# Designing a minibinder against MoaE

The target was an archaeal MoaE, a molybdenum cofactor biosynthesis protein. Its site combined helix, strand and loop residues, with aromatic side chains among polar ones.

Target sequence: MIGIYKKGEIDLYELISSIKDHPNINKAGAIVTFTGIMRGEEADKKVERLKIDSYKEMAEKVLKKIVDEEKGNGIIDIQIVHLIGEFMPGEDLVYVVVLGAHRQECFRTIEKVVNRYKTEAPLWKKEILENGKEYWVNNSHKS

The starting design was a 78-residue minibinder that faced this site with two helices.

Starting sequence: QSLAEREKELEEKLEEHKRILKTLEELIEQLAEEVEENPGDKRFRKKLKAFQFYAKAARKDIAQTKRELAEVRAKRAQ

Computed backbone of the complex, before any changes:
């Protein structure tokens, strides 16, 4: 499962259930997951809400390219679901699920996939602070 | 699909891509400033280049959608 979904359309448990139905599940020894959540505080700012949107057609092509390039060498399947909409602190924003033969490959692969989608995919976030100020968060290298 | 349904679909697609392009242009301005302030961080430049590419893609999609919309409207006028 790879794509851009509205908040509430899909959750992590659906992804884990789906990846366990993989035709080559008998070759798997690990599932490793990353869940990105909304951070409500950092340094001296408090973020009340987060709005996430995308260039959906291009985002889905990029996510699929990342999955296709990062599969193999012990990695059986990769799922990436990014949610869009309006979020509150602690709510889920993105799921990455890696199915592999052994855990070491899974750990390396999930870190690389997360770093890649944050840099390469056309997703953007607008933070709304408690004081009402709004700003774009488009710097993926720190989050 | 009827011509009326197709016209409505194209109109919605056009407005969506115009909003996307406006947002990308705002983000590109912010990223360009971040590149100037952080000249040694190649990740800012990589993201700026990617978003510039997406803005070009959005402009192409808008142009194509306008052409398709004009064709559908011309057919409906017959």
């Amino acid at each position: 499962m790879i794509g851009i979904y509205k908040k509430g359309e899909i959750d992590l448990y659906e992804l884990i259930s789906s990846i366990k139905d993989h035709p080559n599940i008998n070759k798997a020894g690990a599932i490793v997951t990353f869940t990105g959540i909304m951070r409500g505080e950092e340094a001296d700012k408090k973020v009340e809400r987060l709005k996430i949107d995308s260039y959906k057609e291009m985002a889905e092509k990029v996510l699929k390219k990342i999955v296709d390039e990062e599969k193999g060498n012990g990695i059986i399947d990769i799922q990436i679901v990014h949610l869009i909409g309006e979020f509150m602190p602690g709510e889920d924003l993105v799921y990455v699920v890696v199915l592999g033969a052994h855990r070491q490959e899974c750990f390396r692969t999930i870190e690389k996939v997360v770093n890649r989608y944050k840099t390469e995919a056309p997703l953007w976030k607008k933070e709304i602070l408690e004081n009402g100020k709004e700003y774009w968060v488009n710097n993926s290298h720190k989050s | 699909q009827s011509l009326a349904e197709r016209e409505k679909e194209l109109e919605e697609k056009l407005e969506e891509h115009k909003r996307i392009l406006k947002t990308l242009e705002e983000l590109i301005e912010q990223l360009a400033e971040e590149v100037e302030e952080n000249p040694g961080d190649k990740r800012f430049r990589k993201k700026l280049k990617a978003f510039q590419f997406y803005a070009k893609a959005a402009r192409k999609d808008i142009a194509q959608t306008k052409r398709e919309l004009a064709e559908v409207r011309a057919k409906r006028a017959q």

All structures and binding outcomes here were computed, not measured. Every substitution was in the binder, and each trial was built on and compared with the current lead, initially the starting design.

## Trial 1

Binding with E26Q, L27I and D41E was predicted to worsen. Q26 lacked the glutamate's hydrogen bond to target W136, and I27 still lay against target W124 and W136 but no longer reached N138. Loop position 41 lost a faint touch on target H141. These small losses may have added up.

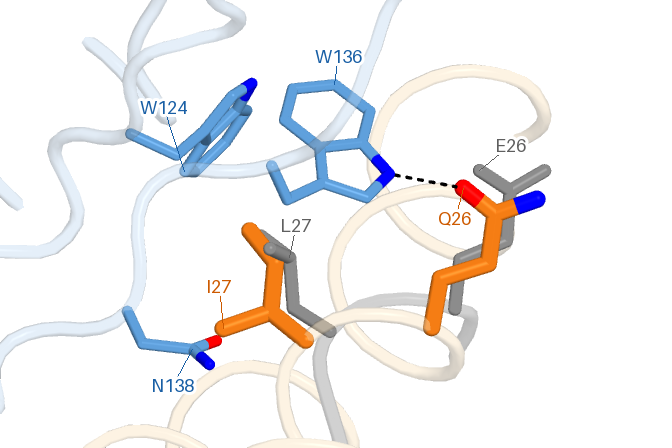
L27I and E26Q beside target W124, W136 and N138, with old side chains gray, new ones orange and target residues blue. These views use one predicted model apiece and draw its polar contacts as dashes; the text follows the consensus of the predictions, so the two can differ.

## Trial 2

It seemed from the prediction that the L27H, L31T and Y54V variant bound far less strongly, with no reliable placement on the target. In the current lead, the two leucines covered target W124, W136 and N138 between them. Binder Y54 nestled against target Y55, M58, V62 and P122 and hydrogen-bonded to the E120 backbone. A short valine could hardly span that patch, though all three changes may have contributed.

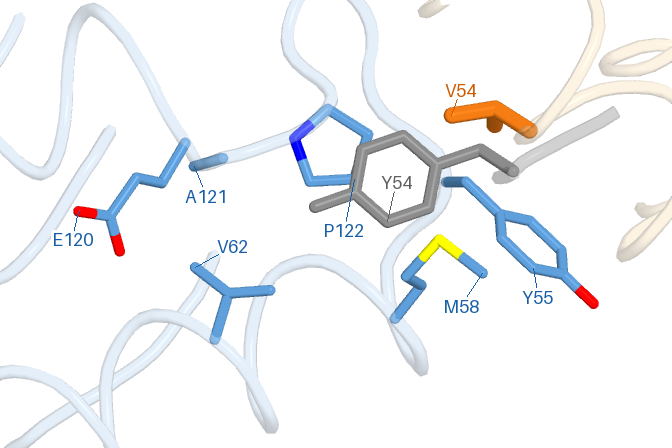
Y54V with target Y55, M58, V62, E120, A121 and P122.

## Trial 3

The thing to know about R43F, K46L and A50L was that they strengthened the predicted interaction. On the second helix, F43 kept the contact with target H141 and added T119, L46 stayed against T119, and L50 reached target E120, which alanine had not steadily touched. Added nonpolar surface plausibly improved the fit. Elsewhere, binder R19 gained a salt bridge to target D53, while binder F53 left target M58. This variant became the current lead.

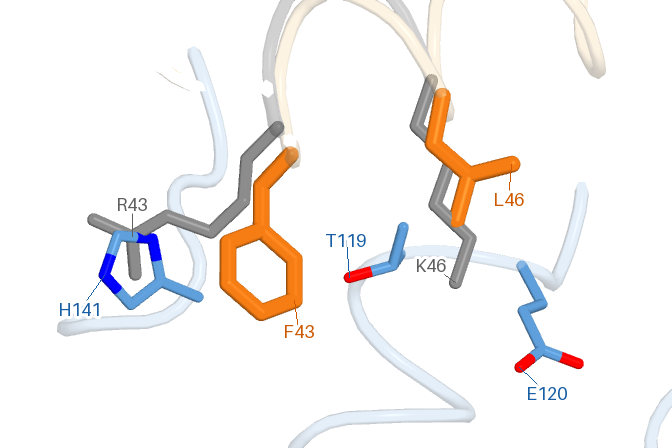
R43F and K46L near target T119, E120 and H141.

## Trial 4

According to the prediction, the R19Y, K47N and L50V variant bound worse than the current lead. Y19 gave up the salt bridge to target D53, N47 lost the lysine's hydrogen bond to the target K118 backbone, and V50 fell short of target E120. The shorter side chains at 47 and 50 probably lacked the necessary reach.

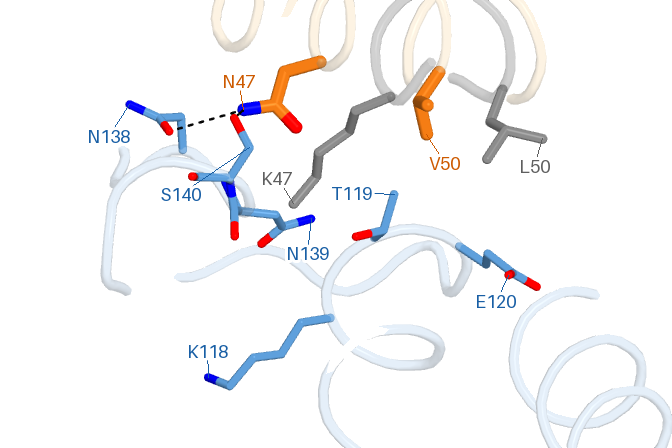
K47N and L50V with target K118, T119, E120, N138, N139 and S140.

## Trial 5

Predicted binding with R19E, L24S and F43Y worsened sharply. E19 replaced the salt bridge to target D53 with no stable contact, and the small, polar S24 only grazed target W124, where leucine had sat firmly. Y43 added contacts with target N139 and S140, including a hydrogen bond to the N139 backbone. Uncovering the tryptophan may have outweighed that gain.

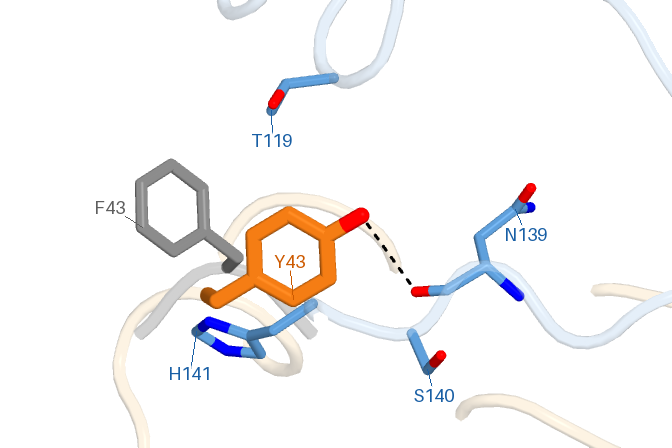
F43Y beside target T119, N139, S140 and H141.

## Trial 6

In the model, the H17N, F43A and Y54L variant seemed to bind much less strongly. N17 left target Y55, and A43 left target T119 and H141. L54 retained target Y55, M58 and P122 but lost V62 and the hydrogen bond to the E120 backbone. As with valine, an aliphatic side chain may have been a poor substitute for the ring, although three positions lost contact at once.

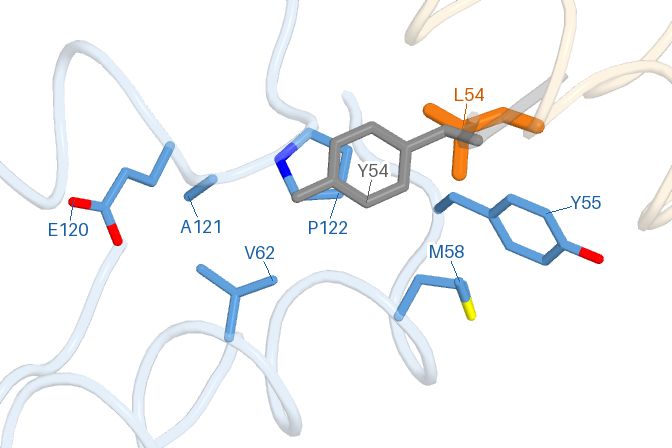
Y54L among target Y55, M58, V62, E120, A121 and P122.

## Trial 7

Together, E26R, Q30K and A58Y greatly weakened the predicted interaction and left no dependable bound arrangement. In the current lead, E26 and Q30 hydrogen-bonded to target W136, the latter through its backbone, and A58 sat against target Y55. A tyrosine could have crowded that spot, and the two positive side chains may have disrupted the hydrogen bonds.

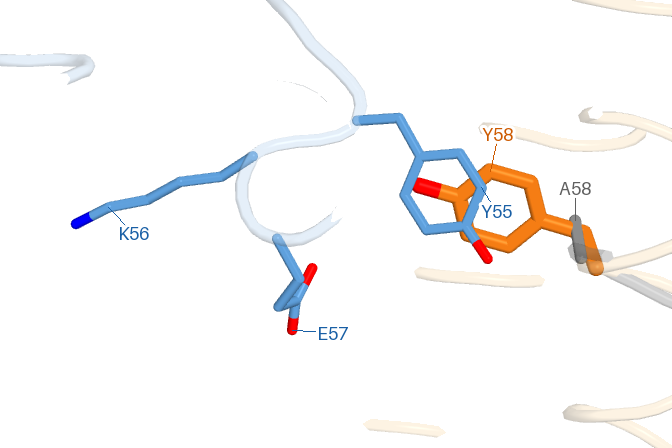
A58Y laid onto the earlier design's pose, with target Y55, K56 and E57.

## Trial 8

The I20A, N38F and A58V variant was predicted to bind worse. A20 still touched target Y55 and W124, and loop position 38 stayed out of steady contact. V58 kept its contact with target Y55 and added a backbone hydrogen bond, but binder H17 lost that ring and binder L50 lost target E120. Extra bulk at 58 may have shifted the binder.

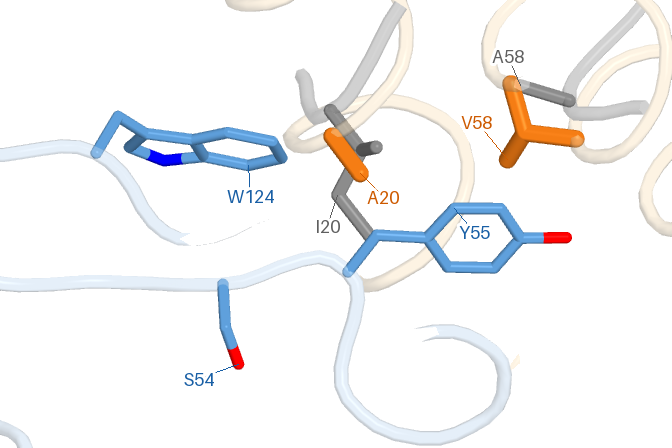
I20A and A58V near target S54, Y55 and W124.

## Trial 9

Binding with L27I, F43Y and A58I worsened in the prediction. I27 kept both target tryptophans, W124 and W136, and Y43 again added target N139 and S140. I58 rested on target Y55, while binder H17 once more lost it. The contacts at the substituted positions did not explain the decline, though crowding at 58 remained plausible.

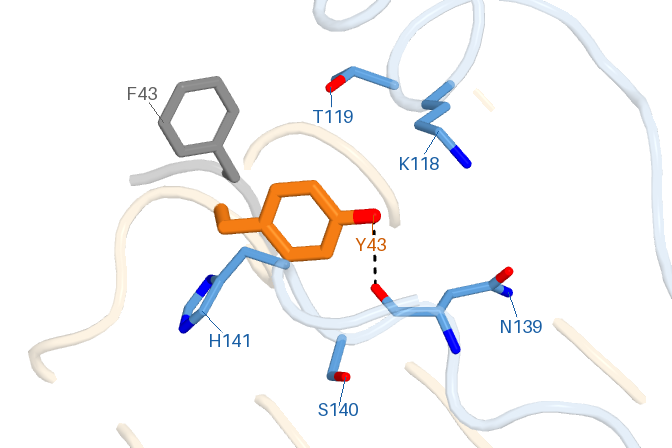
F43Y with target K118, T119, N139, S140 and H141.

## Trial 10

The T23I, L27F and K47V variant appeared to bind far less strongly in the model. I23 held target W124 but lost W136, while F27 spread onto target V137 and N138. V47 touched target S140 and could not replace the lysine's hydrogen bond to the K118 backbone. Binder H17, E26 and Q30 also lost contacts, suggesting that the first helix had been unsettled.

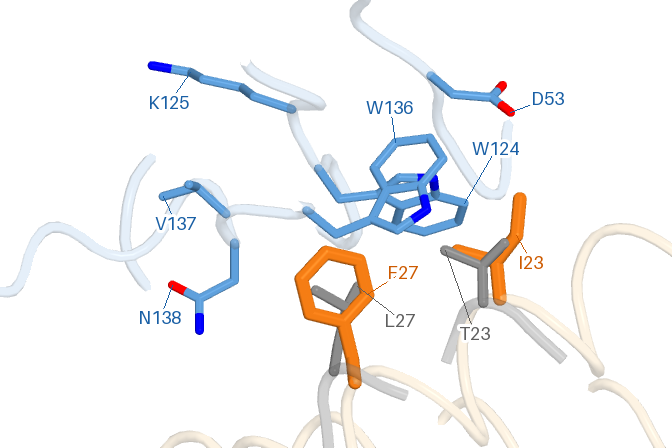
L27F and T23I with target D53, W124, K125, W136, V137 and N138.

## Trial 11

The main point about E16N, F43R and F44K was that they strengthened the predicted interaction. The restored R43 lay against target N115 instead of T119 and H141, and binder K47 gained contact with T119, although I20 lost target W124. Positions 16 and 44 made little or no contact before or after. The added positive charge may have suited a site bearing target E57 and E120, but no substitution was isolated. This variant became the current lead.

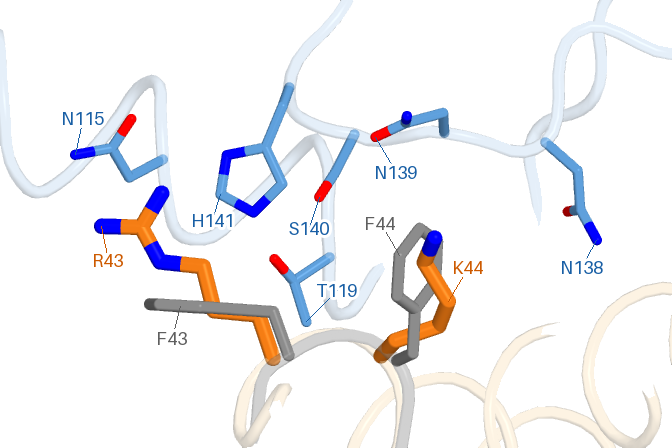
F43R and F44K near target N115, T119, N138, N139, S140 and H141.

## Trial 12

According to the prediction, the L24A, R43L and A58G variant bound far worse, without a trustworthy pose. The substitutions removed side chains that had met target W124, N115 and Y55, respectively. Alanine at 24, like serine, was probably too small to cover the tryptophan, and glycine at 58 could have loosened the helix.

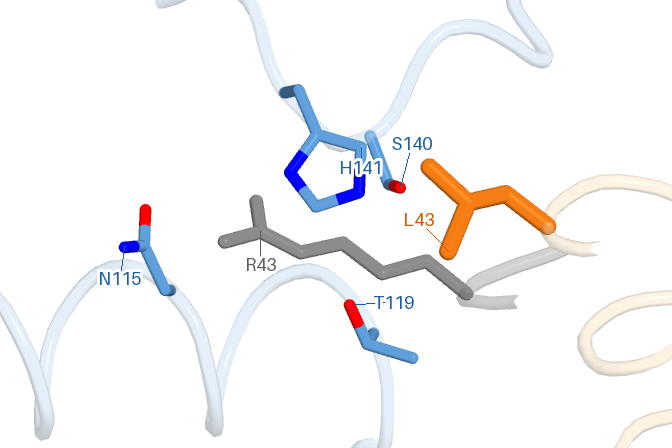
R43L with target N115, T119, S140 and H141.

## Trial 13

Modelled binding with T23F, L24Y and L31F worsened greatly, and again no convincing complex emerged. The original side chains had fitted against target W124, W136 and N138. Three new rings probably overfilled this face of the first helix. With both smaller and larger residues at 24 appearing in much poorer variants, leucine looked well matched to the space.

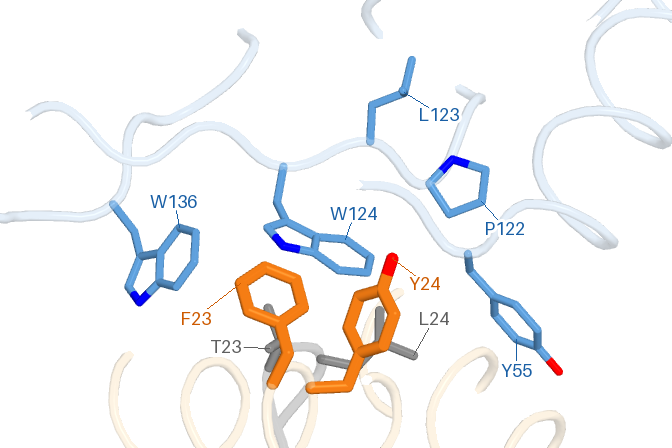
T23F and L24Y with target Y55, P122, L123, W124 and W136.

## Trial 14

It seemed that the H17M, R19E and A57L variant bound about as strongly as the current lead in the model, and the lead was kept. M17 took over the contact with target Y55, and L57 gained target M58. The salt bridge to target D53 and binder D61's hydrogen bond to target Y55 both disappeared. Either they mattered little or the new packing compensated.

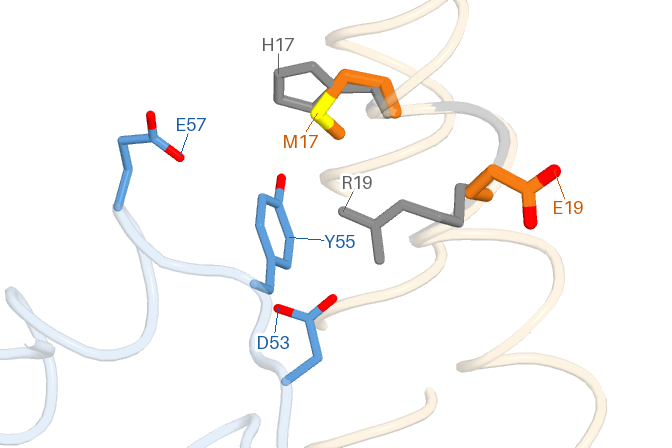
H17M and R19E beside target D53, Y55 and E57.

## Trial 15

E15A, I20A and F51Y left the predicted interaction much as it was and were not carried forward. Position 15 stayed away from the target, A20 touched target Y55 and W124, and Y51 lost the phenylalanine's contact with target P122. Binder N16 gained hydrogen bonds to the backbone of target S54 and K56, perhaps offsetting contacts lost there and at binder R43 and L46.

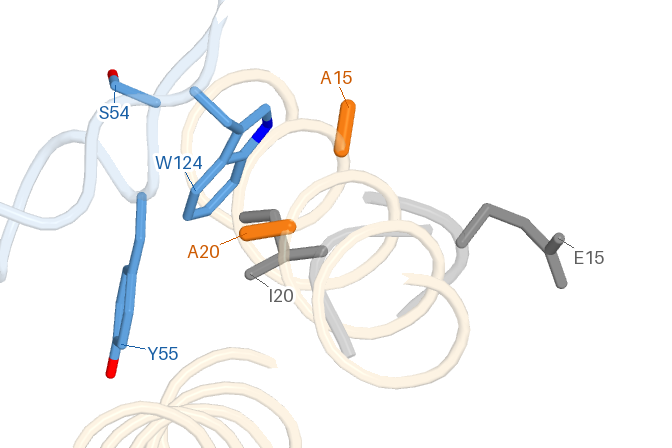
I20A and E15A near target S54, Y55 and W124.

## Trial 16

The R19V, E26Q and E34R variant was predicted to bind much like the current lead, which stood. V19 lost the salt bridge to target D53, further suggesting that it was dispensable. This time Q26 preserved the hydrogen bond to target W136, as a neutral amide can. R34 merely brushed target N139 and H141.

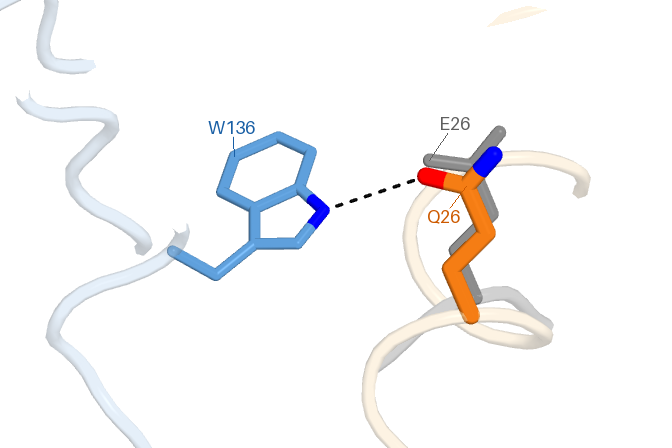
E26Q beside target W136.

## Trial 17

Predicted binding with E26V, L27I and R43T held, so the current lead remained. V26 lost the hydrogen bond to target W136, and I27 retained only target W124. T43 traded target N115 for T119 and H141, hydrogen-bonding to the histidine, and binder I20 regained target W124. These gains may have balanced the looser hold on W136.

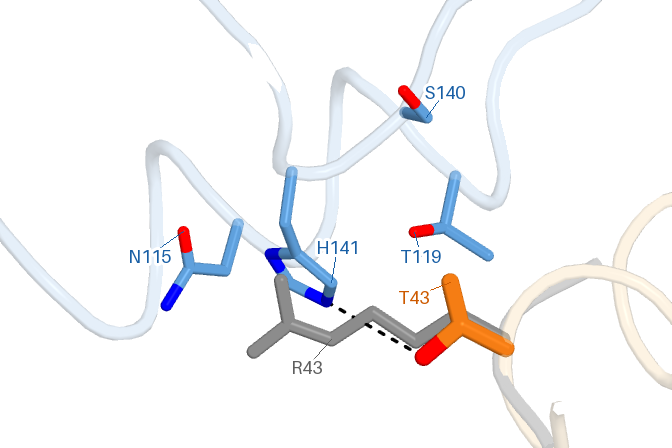
R43T with target N115, T119, S140 and H141.

## Trial 18

The L27F, L50H and Y54F variant seemed about equal in computed binding and did not replace the current lead. F27 added target N138, and H50 touched both target T119 and E120. F54 lost target Y55 and the backbone hydrogen bond but packed against target M58, V62, E120 and P122. Set beside the valine and leucine variants, this suggested that the ring mattered more than its hydroxyl.

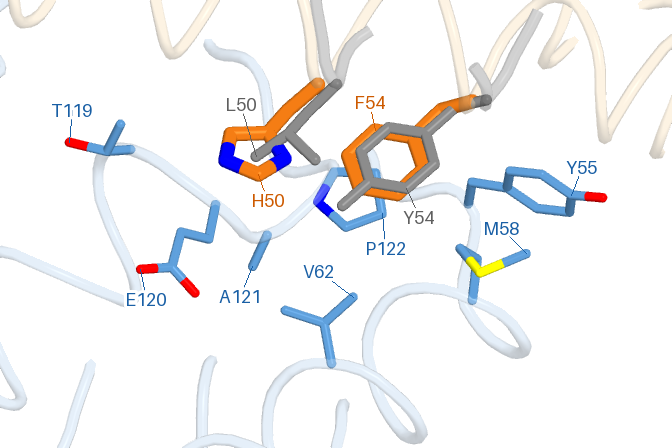
Y54F and L50H with target Y55, M58, V62, T119, E120, A121 and P122.

## Trial 19

The thing to note about L50Y, A57L and A58M was that they weakened the predicted interaction. Y50 still met target E120, L57 only skimmed target M58, and binder M58 lay against target Y55. Binder H17 lost that tyrosine, as it had with valine or isoleucine at 58. Crowding was again a possible cause, though the bulkier Y50 could also have contributed.

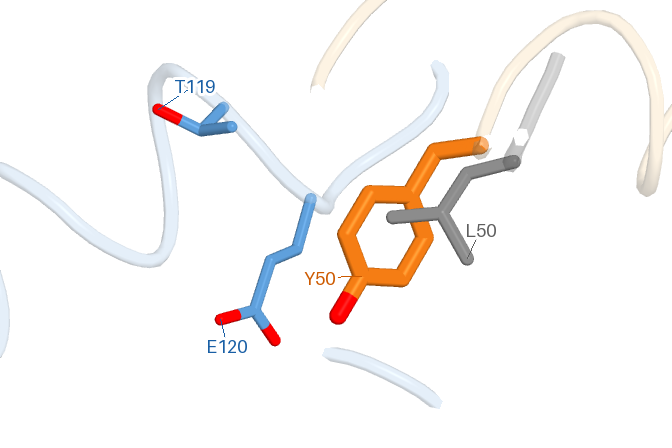
L50Y beside target T119 and E120.

## What the target wanted

The best design was the trial 11 variant, with a confidently modelled interface and better predicted binding than the start. It carried E16N, F44K, K46L and A50L, with position 43 back at arginine.

Final sequence: QSLAEREKELEEKLENHKRILKTLEELIEQLAEEVEENPGDKRKRLKLKLFQFYAKAARKDIAQTKRELAEVRAKRAQ

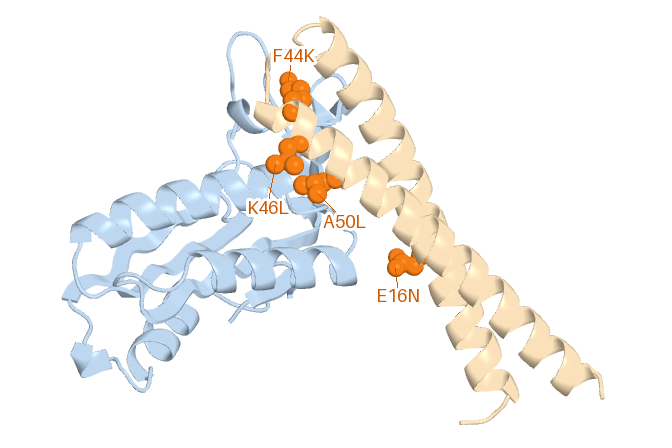
The final complex, with the target pale blue, the binder pale orange and side chains that differ from the start as orange spheres.

Because substitutions always came in groups, each preference was an inference. On the second helix, the predictions favored an aromatic ring at binder position 54, against target M58, V62 and P122, and alanine at 58 beside target Y55. They also favored a long lysine at 47, reaching the target K118 backbone, and leucines at 46 and 50 over target T119 and E120, though histidine was tolerated at 50.

On the first helix, they favored moderately sized side chains: T23, L24 and L27 over the target's W124 and W136 patch, with Q30 and L31 beside target N138. Binder positions 19, 20, 26, 27 and 43 allowed some variation, and neither the salt bridge to target D53 nor the hydrogen bond from 26 appeared essential.

The changes to avoid, by these predictions, were aliphatic residues at binder position 54, larger residues or glycine at 58, shorter ones at 47, shrinking 24, and crowding 23, 24 and 31 with rings.